The binder covered a patch of a Vibrio glycosyltransferase made up of an exposed strand, the loops at either end of it and parts of the neighbouring helices. The surface mixed hydrophobic side chains with charged ones, and an 87-residue minibinder lay against it.

Target sequence: MIENKKVAVVIPCYRVSSQIEKVIDRIPSYVDMIYGVDDCCDQQSGKLVEEKYPQELVCVIYNEKNQGVGGAVVSGYKKAIDDGMDIVVKLDGDN

Starting binder sequence: QDLLIILDIDASNGGILGAQKDGRYLPYPKIDFDELDEEEALERANEETREVIREEFGDDAADVFDDFFNNLPDEIKKRFLDFLKNQ

Predicted structure:
């Protein structure tokens, strides 16, 4: 949280399991929530993230079908809005 | 709600580094890059883009942009710089 603003990060998680931890590790501590969007990944990238990070820090959203990077992140934006976030930062999961 | 900052590297999917309001990216600054080396050009790109964000969304959004921009991989920063030079 910066001043009175809630900050979220949205990360598309499609076939990025080897690099996603590096991306998350760079995220500043003032970020209130990280939304990982698993875009129907055949490598189960969302599960790997859920196993490594507590749900208080990282919320994984599973899309029912692959929508591509642009379409996948919309699920993350909607969740951030519903959770009352003020600022959203989209990062790629593949560094 | 407005999305204040989007740091995006995939220009082929219509996303680029920038900030959105009402689903549209804010205007990108027009910058004269003549006489600037790459490091100076990157700093100028950050500064001018950050000020567009500050004007629309205030100091907190601009500070978030600056912090995330400075932590981006060099290749991502170069793609953004190339975009600004070619718009």
């Amino acid at each position: 949280m910066i001043e009175n603003k809630k900050v979220a990060v949205v990360i598309p998680c499609y076939r990025v399991s080897s690099q996603i931890e590096k991306v998350i590790d760079r995220i500043p501590s003032y970020v209130d929530m990280i939304y990982g969007v698993d875009d129907c990944c055949d490598q189960q990238s969302g599960k790997l993230v859920e196993e490594k990070y507590p749900q208080e820090l990282v919320c994984v959203i599973y899309n029912e079908k692959n929508q591509g990077v642009g379409g996948a992140v919309v699920s993350g934006y909607k969740k951030a809005i519903d959770d009352g976030m003020d600022i959203v930062v989209k990062l790629d999961g593949d560094n | 709600q407005d999305l204040l900052i989007i740091l995006d590297i995939d220009a082929s999917n219509g996303g680029i580094l920038g900030a959105q309001k009402d689903g549209r990216y804010l205007p990108y600054p027009k910058i004269d890059f003549d006489e600037l080396d790459e490091e100076e050009a990157l700093e100028r790109a950050n500064e001018e883009t950050r000020e567009v964000i500050r004007e629309e969304f205030g100091d907190d959004a601009a500070d978030v942009f600056d912090d995330f921009f400075n932590n981006l991989p060099d290749e991502i920063k170069k793609r953004f710089l190339d975009f600004l030079k070619n718009q």

At the outset, the binder's first strand ran beside the target's Ile87 to Lys90, while its second helix reached the target's Pro28, Tyr30 and N-terminus. All structures and binding changes described here came from computer prediction, not from laboratory measurement. Each trial altered the best binder so far, called the incumbent, and was compared with it.

Trial 1 changed Leu7 to Val in the first strand and Asp67 to Glu in the second helix. The variant was predicted to bind far more weakly, and the starting design remained the incumbent. Leu7 had rested on the target's Val89, and Asp67 had hydrogen-bonded to the target's Tyr30. A shorter hydrophobe or a longer acid may have spoiled the fit, but the variant could not be placed reliably enough to tell.

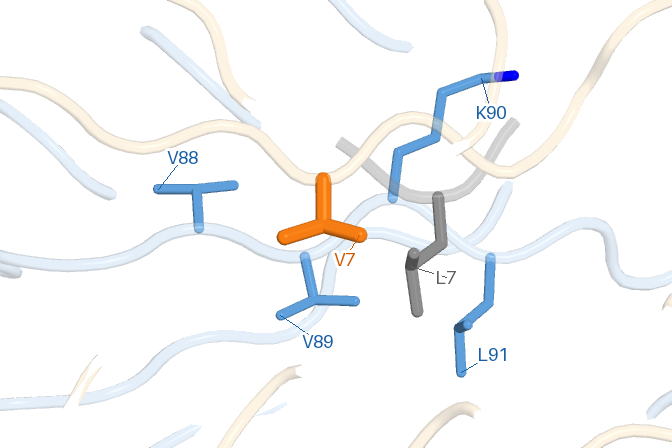
Leu7 to Val beside the target's Val89 and Lys90, with the old side chain gray, the new one orange and target residues blue. Each close-up shows one of several predicted models, with close polar atoms joined by dashes; some don't hold up in repeat predictions, and the text doesn't count them.

Trial 2 changed Ile5 to Val in the strand and Phe68 to Ile in the second helix. This pair was expected to enhance affinity, and it became the incumbent. Val5 kept the contact with the target's Ile87 and added backbone hydrogen bonds to Asp86 and Val88. Ile68 gave up the ring's contacts with the target's Val9 and Tyr30 but retained Pro28, Val89 and Leu91. The binder's Asp60 also gained a salt bridge to the target's Lys5. The smaller side chains may have let the strand settle closer, though neither could be credited alone.

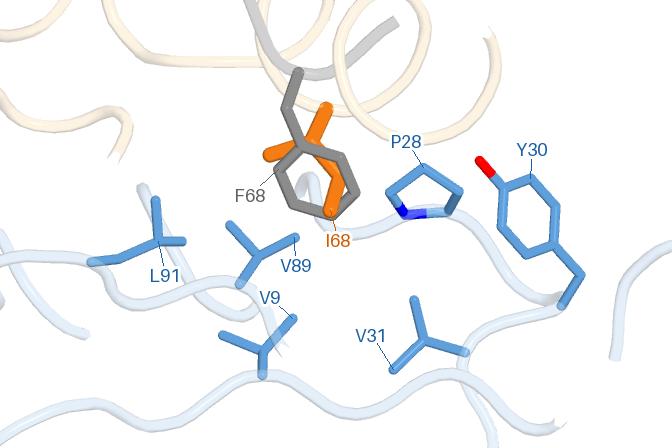
Phe68 to Ile among the target's Pro28, Tyr30, Val89 and Leu91.

In trial 3, Asp67 to Met and Ile68 to Leu were predicted to be strongly deleterious and were dropped. No dependable binding arrangement emerged. Methionine could not be expected to replace the carboxylate's hydrogen bond to the target's Tyr30, and leucine, branched farther from the backbone, may have fitted differently against the target's Val89 and Leu91.

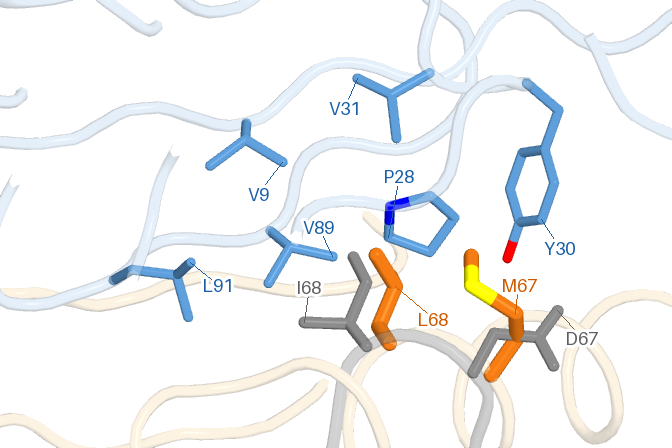
Ile68 to Leu and Asp67 to Met, laid onto the earlier pose near the target's Pro28, Tyr30 and Val89.

Trial 4 changed Leu4 to Pro, in the loop before the strand, and Leu7 to Ile. The result ranked far higher and took over as incumbent. Leu4 had touched the target's Lys5 and Asp86, with a backbone hydrogen bond to the latter. Pro4 lost that bond but nestled against Ile81, Asp86 and Val88. Ile7 kept its predecessor's backbone bonds to the target's Val88 and Lys90 and its contact with Val89. Proline restricts the backbone and isoleucine favors strands, so together they may have held this segment in its bound shape.

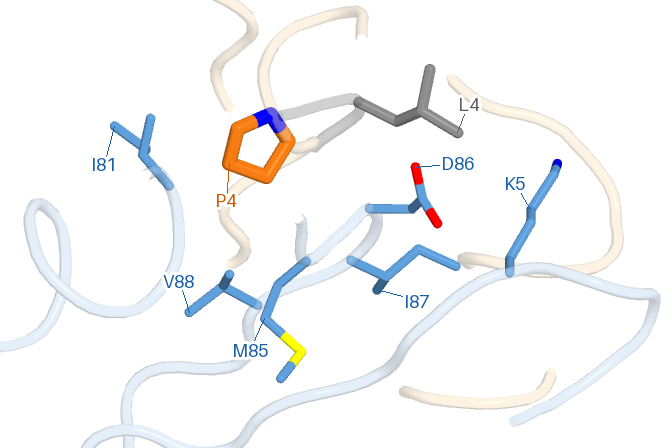
Leu4 to Pro near the target's Ile81, Asp86 and Val88.

Trial 5 changed Ala11 to Pro, in the loop after the strand, and Asn46 to Asp in the first helix. The pair was predicted to be neutral and was not kept. Neither position had lasting contact with the target before or after. The binder's Asp10 lost its salt bridge to the target's Lys90, apparently at little cost.

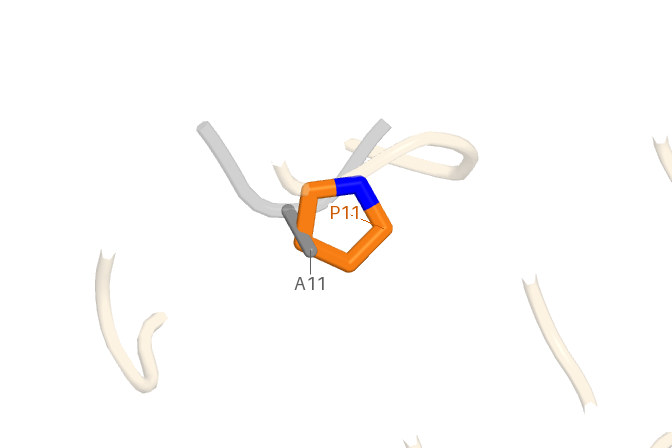
Ala11 to Pro, with no target residue near enough to be drawn.

Trial 6 changed Asp32 to Glu in a loop and Ile76 to Gln in the third helix. The variant was predicted to bind more tightly and became the incumbent. Position 32 stayed clear of the target. Ile76 had leaned on the target's Gln19, whereas Gln76 lay against Val23 and hydrogen-bonded to the backbone of Asp92. An amide able to both pack and bond was the likelier source of the gain, although it was not tested alone. The binder's Ile68 also regained a contact with the target's Leu91 that had lapsed in trial 4.

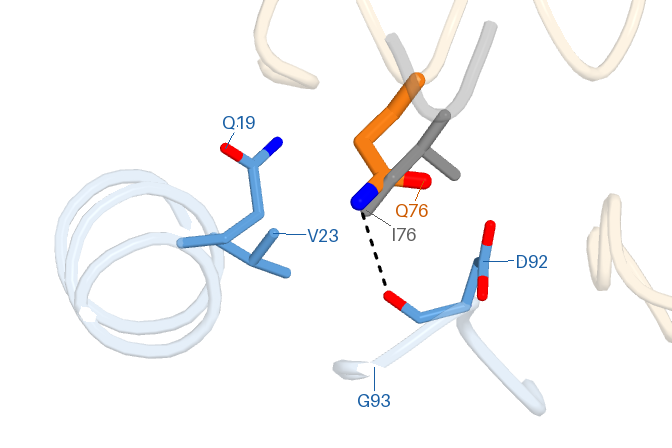
Ile76 to Gln among the target's Gln19, Val23, Asp92 and Gly93.

Trial 7, Ile7 to Val with Asp67 to Leu, was expected to reduce affinity sharply, so the incumbent stood. The variant's position on the target was uncertain. Valine offered less bulk to the target's Val89, and leucine could not hydrogen-bond to its Tyr30. As in trial 1, these positions changed together, leaving their effects entangled.

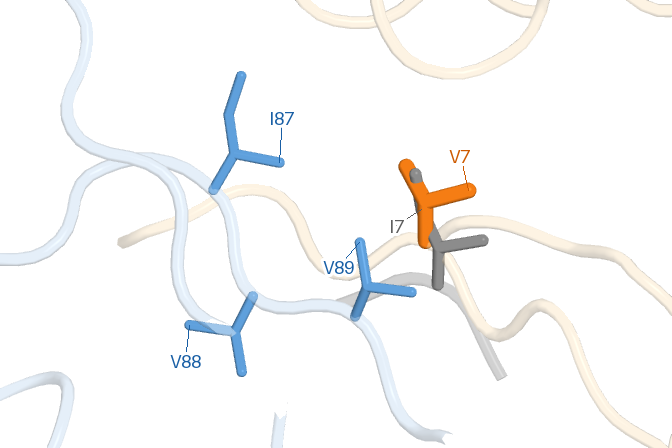
Ile7 to Val beside the target's Ile87, Val88 and Val89.

In trial 8, Val5 to Gly and Ala11 to Val ranked far lower and were discarded. The prediction gave no trustworthy complex. Val5 had made backbone bonds to the target's Asp86 and Val88, and flexible glycine may have loosened that pairing. Position 11 seemed the less likely cause, having had no regular contact with the target.

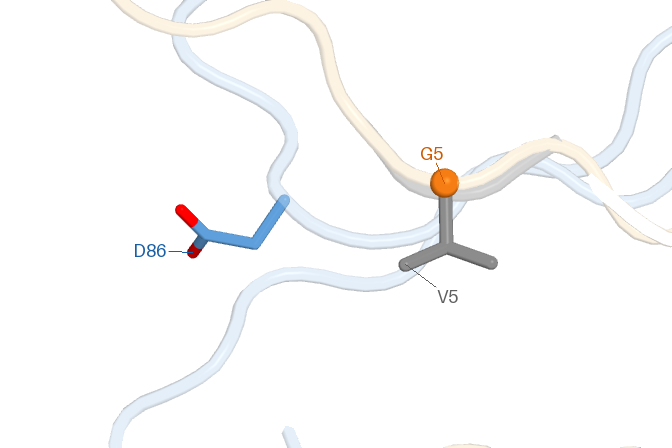
Val5 to Gly next to the target's Asp86.

Trial 9 returned Val5 to Ile and changed Asn71 to Phe in the second helix. The combination was predicted to be very harmful and was rejected. Ile5 preserved the backbone bonds to the target's Asp86 and Val88. Phe71 kept asparagine's contact with the target's Arg26 and also reached Pro28, while the binder's Ser12 gained a hydrogen bond to the target's Lys90. These contacts did not explain the decline.

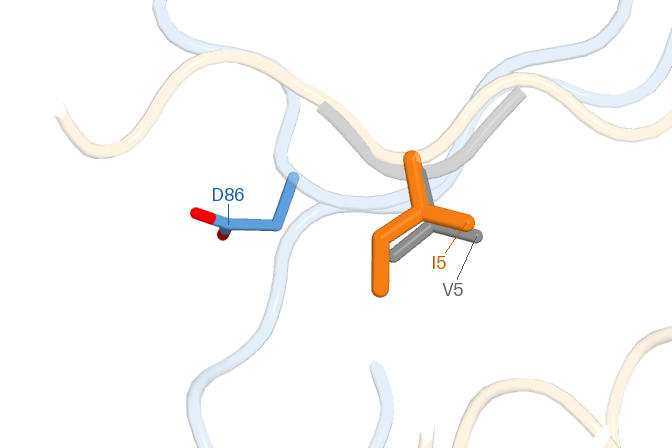
Val5 to Ile next to the target's Asp86.

Trial 10 changed Pro4 to Ala and Gln76 to Gly. Predicted binding was much weaker, and the incumbent was retained. The variant had no well-defined placement. Alanine lacked the ring that had met the target's Ile81 and Val88, while glycine removed the side chain bonded to the target's Asp92 backbone and could have destabilized the third helix. Either loss might have been responsible.

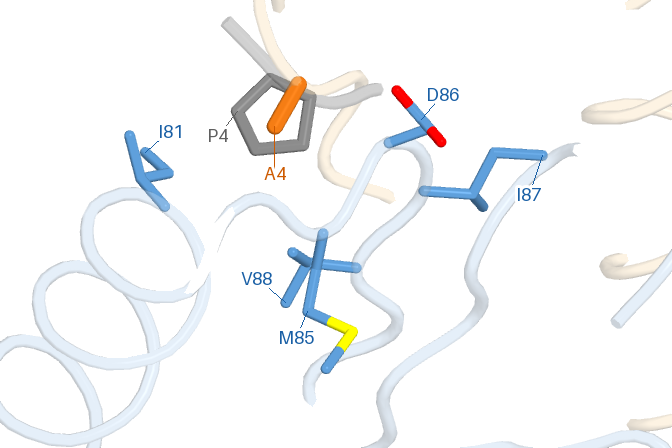
Pro4 to Ala near the target's Ile81, Asp86 and Val88.

Trial 11 changed Ile6 to Trp in the strand and Pro73 to Gln in the loop before the third helix. The variant ranked about level with the incumbent, which stayed. Ile6 had touched the target's Tyr77, and the larger indole also reached Val10, Val73, Val88 and Lys90. Gln73 kept proline's contacts with the target's Lys22 and Arg26 but lost Val23. There seemed to be room for a large ring at position 6, though any benefit may have been offset at position 73.

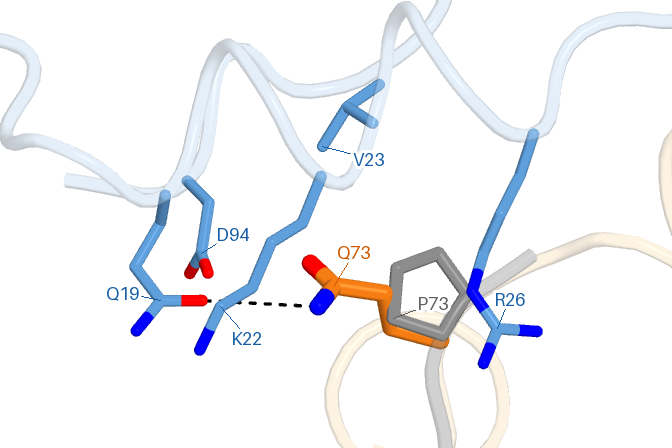
Pro73 to Gln facing the target's Lys22, Val23 and Arg26.

In trial 12, Asp8 to Leu in the strand and Glu75 to Asp in the third helix were predicted to be highly deleterious and were set aside. The variant could not be positioned with confidence. Asp8 had lain against the target's Lys90 and formed a salt bridge with it, whereas Glu75 had only grazed the target's Gln19. Putting a hydrophobe beside the charged lysine therefore seemed the more probable cause.

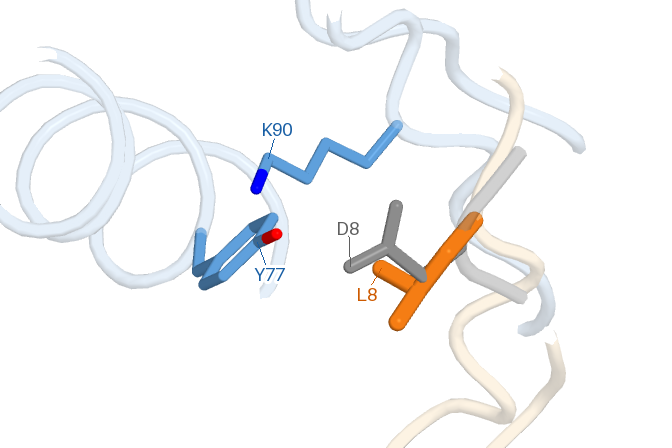
Asp8 to Leu near the target's Tyr77 and Lys90.

Trial 13 changed Ile9 to Met, just past the strand, and Arg79 to Pro in the third helix. These changes were predicted to be harmless but offered no gain and were not adopted. Met9 matched isoleucine's contacts with the target's Val89 and Leu91 and its backbone bond to Lys90. Pro79 gave up the salt bridge to the target's Asp92, and the binder's Asp8 lost its own to Lys90. Neither bridge appeared indispensable, so aspartate's value at position 8 may have involved size and polarity as well as charge.

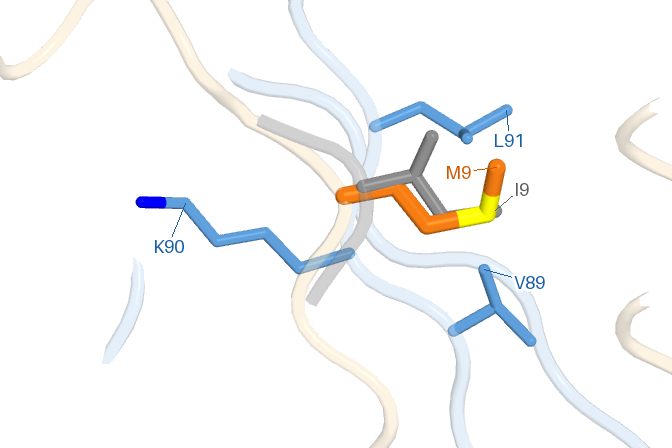
Ile9 to Met beside the target's Val89, Lys90 and Leu91.

Trial 14 changed Ile6 to Leu and Asp8 to Gly. The variant ranked well below the incumbent and was dropped. Leu6 kept the contact with the target's Tyr77 and added Val88, but Gly8 scarcely reached Lys90, and the binder's Ile7 lost its hold on the target's Val89. Glycine may have slackened the strand as well as removing the lysine's partner.

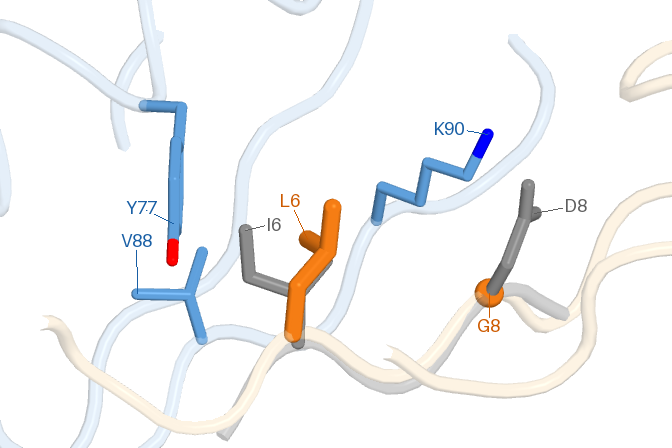
Ile6 to Leu and Asp8 to Gly near the target's Tyr77, Val88 and Lys90.

In trial 15, Asp8 to Trp with Arg79 to Val was expected to reduce affinity greatly, leaving the incumbent in place. No reliable complex was obtained. Because Arg79 had already been replaced without a net penalty, suspicion fell on Trp8, which put a bulky, uncharged ring where a small acid had met the target's Lys90.

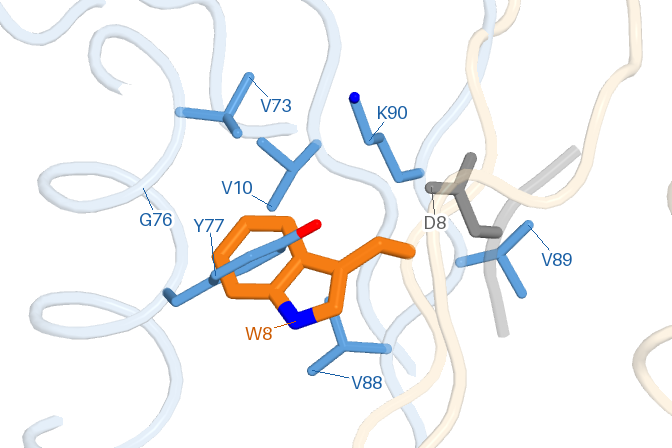
Asp8 to Trp, laid onto the earlier pose near the target's Val73, Tyr77 and Lys90.

Trial 16 changed Pro4 to Gly and Val5 to Ile. The pair was predicted to bind much more weakly and was not carried forward. Gly4 only brushed the target's Met85 and Asp86, abandoning proline's contacts with Ile81 and Val88. Ile5 kept its backbone bonds, but the binder's Ile7 came away from the target's Val89. New hydrogen bonds from the binder's Ser12 and Arg79 apparently did not make up for the looser packing.

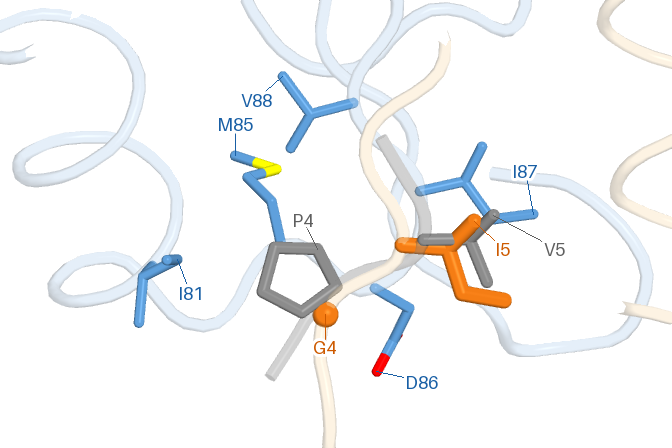
Pro4 to Gly and Val5 to Ile along the target's Ile81 and Met85 to Val88.

Trial 17 changed Ala11 to Lys and Ile68 to Arg. This variant ranked far lower and was rejected. Lys11, like alanine, stayed off the target, while Arg68 kept the contact with the target's Leu91 but lost Pro28 and Val89. The binder shifted, pulling its Ile7 and Ile9 off the target's Val89 and breaking the Asp8 salt bridge. A long, charged side chain probably suited this hydrophobic patch poorly.

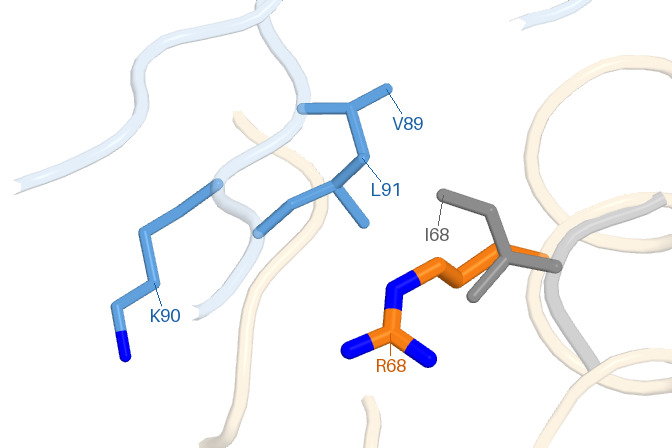
Ile68 to Arg near the target's Val89, Lys90 and Leu91, with the old binder laid onto the new pose.

In trial 18, Pro4 to Leu and Asn71 to Trp were predicted to be very harmful, and the incumbent held. The modelled placement was too uncertain to interpret. Leucine gave up the ring that had fitted against the target's Ile81 and Val88, and tryptophan may have crowded the target's Arg26, where asparagine had sat.

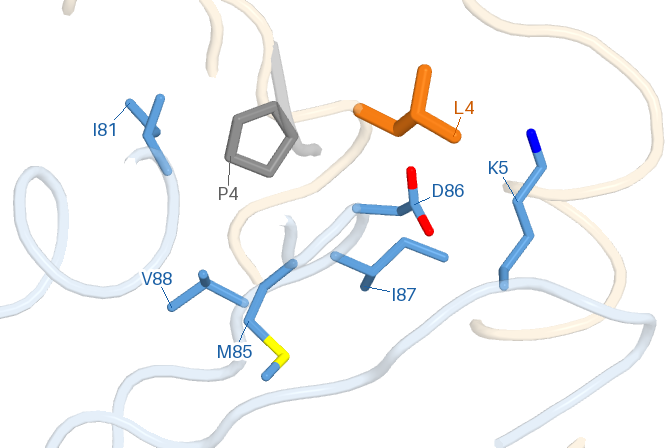
Pro4 to Leu near the target's Lys5, Ile81, Asp86 and Val88.

The best design overall was the one from trial 6, which carried Leu4 to Pro, Ile5 to Val, Leu7 to Ile, Asp32 to Glu, Phe68 to Ile and Ile76 to Gln. It was predicted to bind far more tightly than the starting design, with a confidently modelled interface.

Final binder sequence: QDLPVIIDIDASNGGILGAQKDGRYLPYPKIEFDELDEEEALERANEETREVIREEFGDDAADVFDDIFNNLPDEQKKRFLDFLKNQ

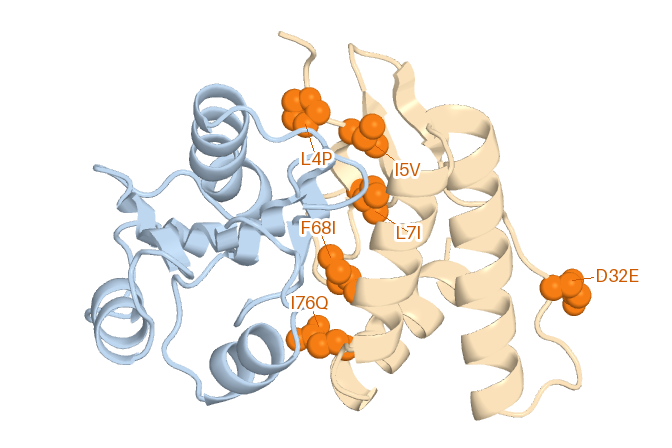
The final complex, with the target pale blue, the binder pale orange and the side chains that differ from the start as orange spheres.

The predictions favored a binder whose strand paired, backbone to backbone, with the target's Asp86, Val88 and Lys90. Along that segment they favored rigid Pro4 against the target's Ile81 and Val88, the strand-forming Val5 and Ile7, and small, acidic Asp8 beside the target's Lys90. Positions 6 and 9 took larger or more flexible hydrophobes without net loss. From the helices, the preferred features were Asp67 bonded to the target's Tyr30, compact Ile68 on its Pro28, Val89 and Leu91, and Gln76 reaching its Asp92 backbone.

The predictions disfavored variants with glycine in or just before the strand, a replacement for Pro4, Asp8 or Asp67, arginine at position 68, or an aromatic ring at position 71. Since every trial paired its changes, these preferences remained inferences. Taken together, they pointed to a firm strand and close-fitting hydrophobic side chains more than to added contacts or any single salt bridge.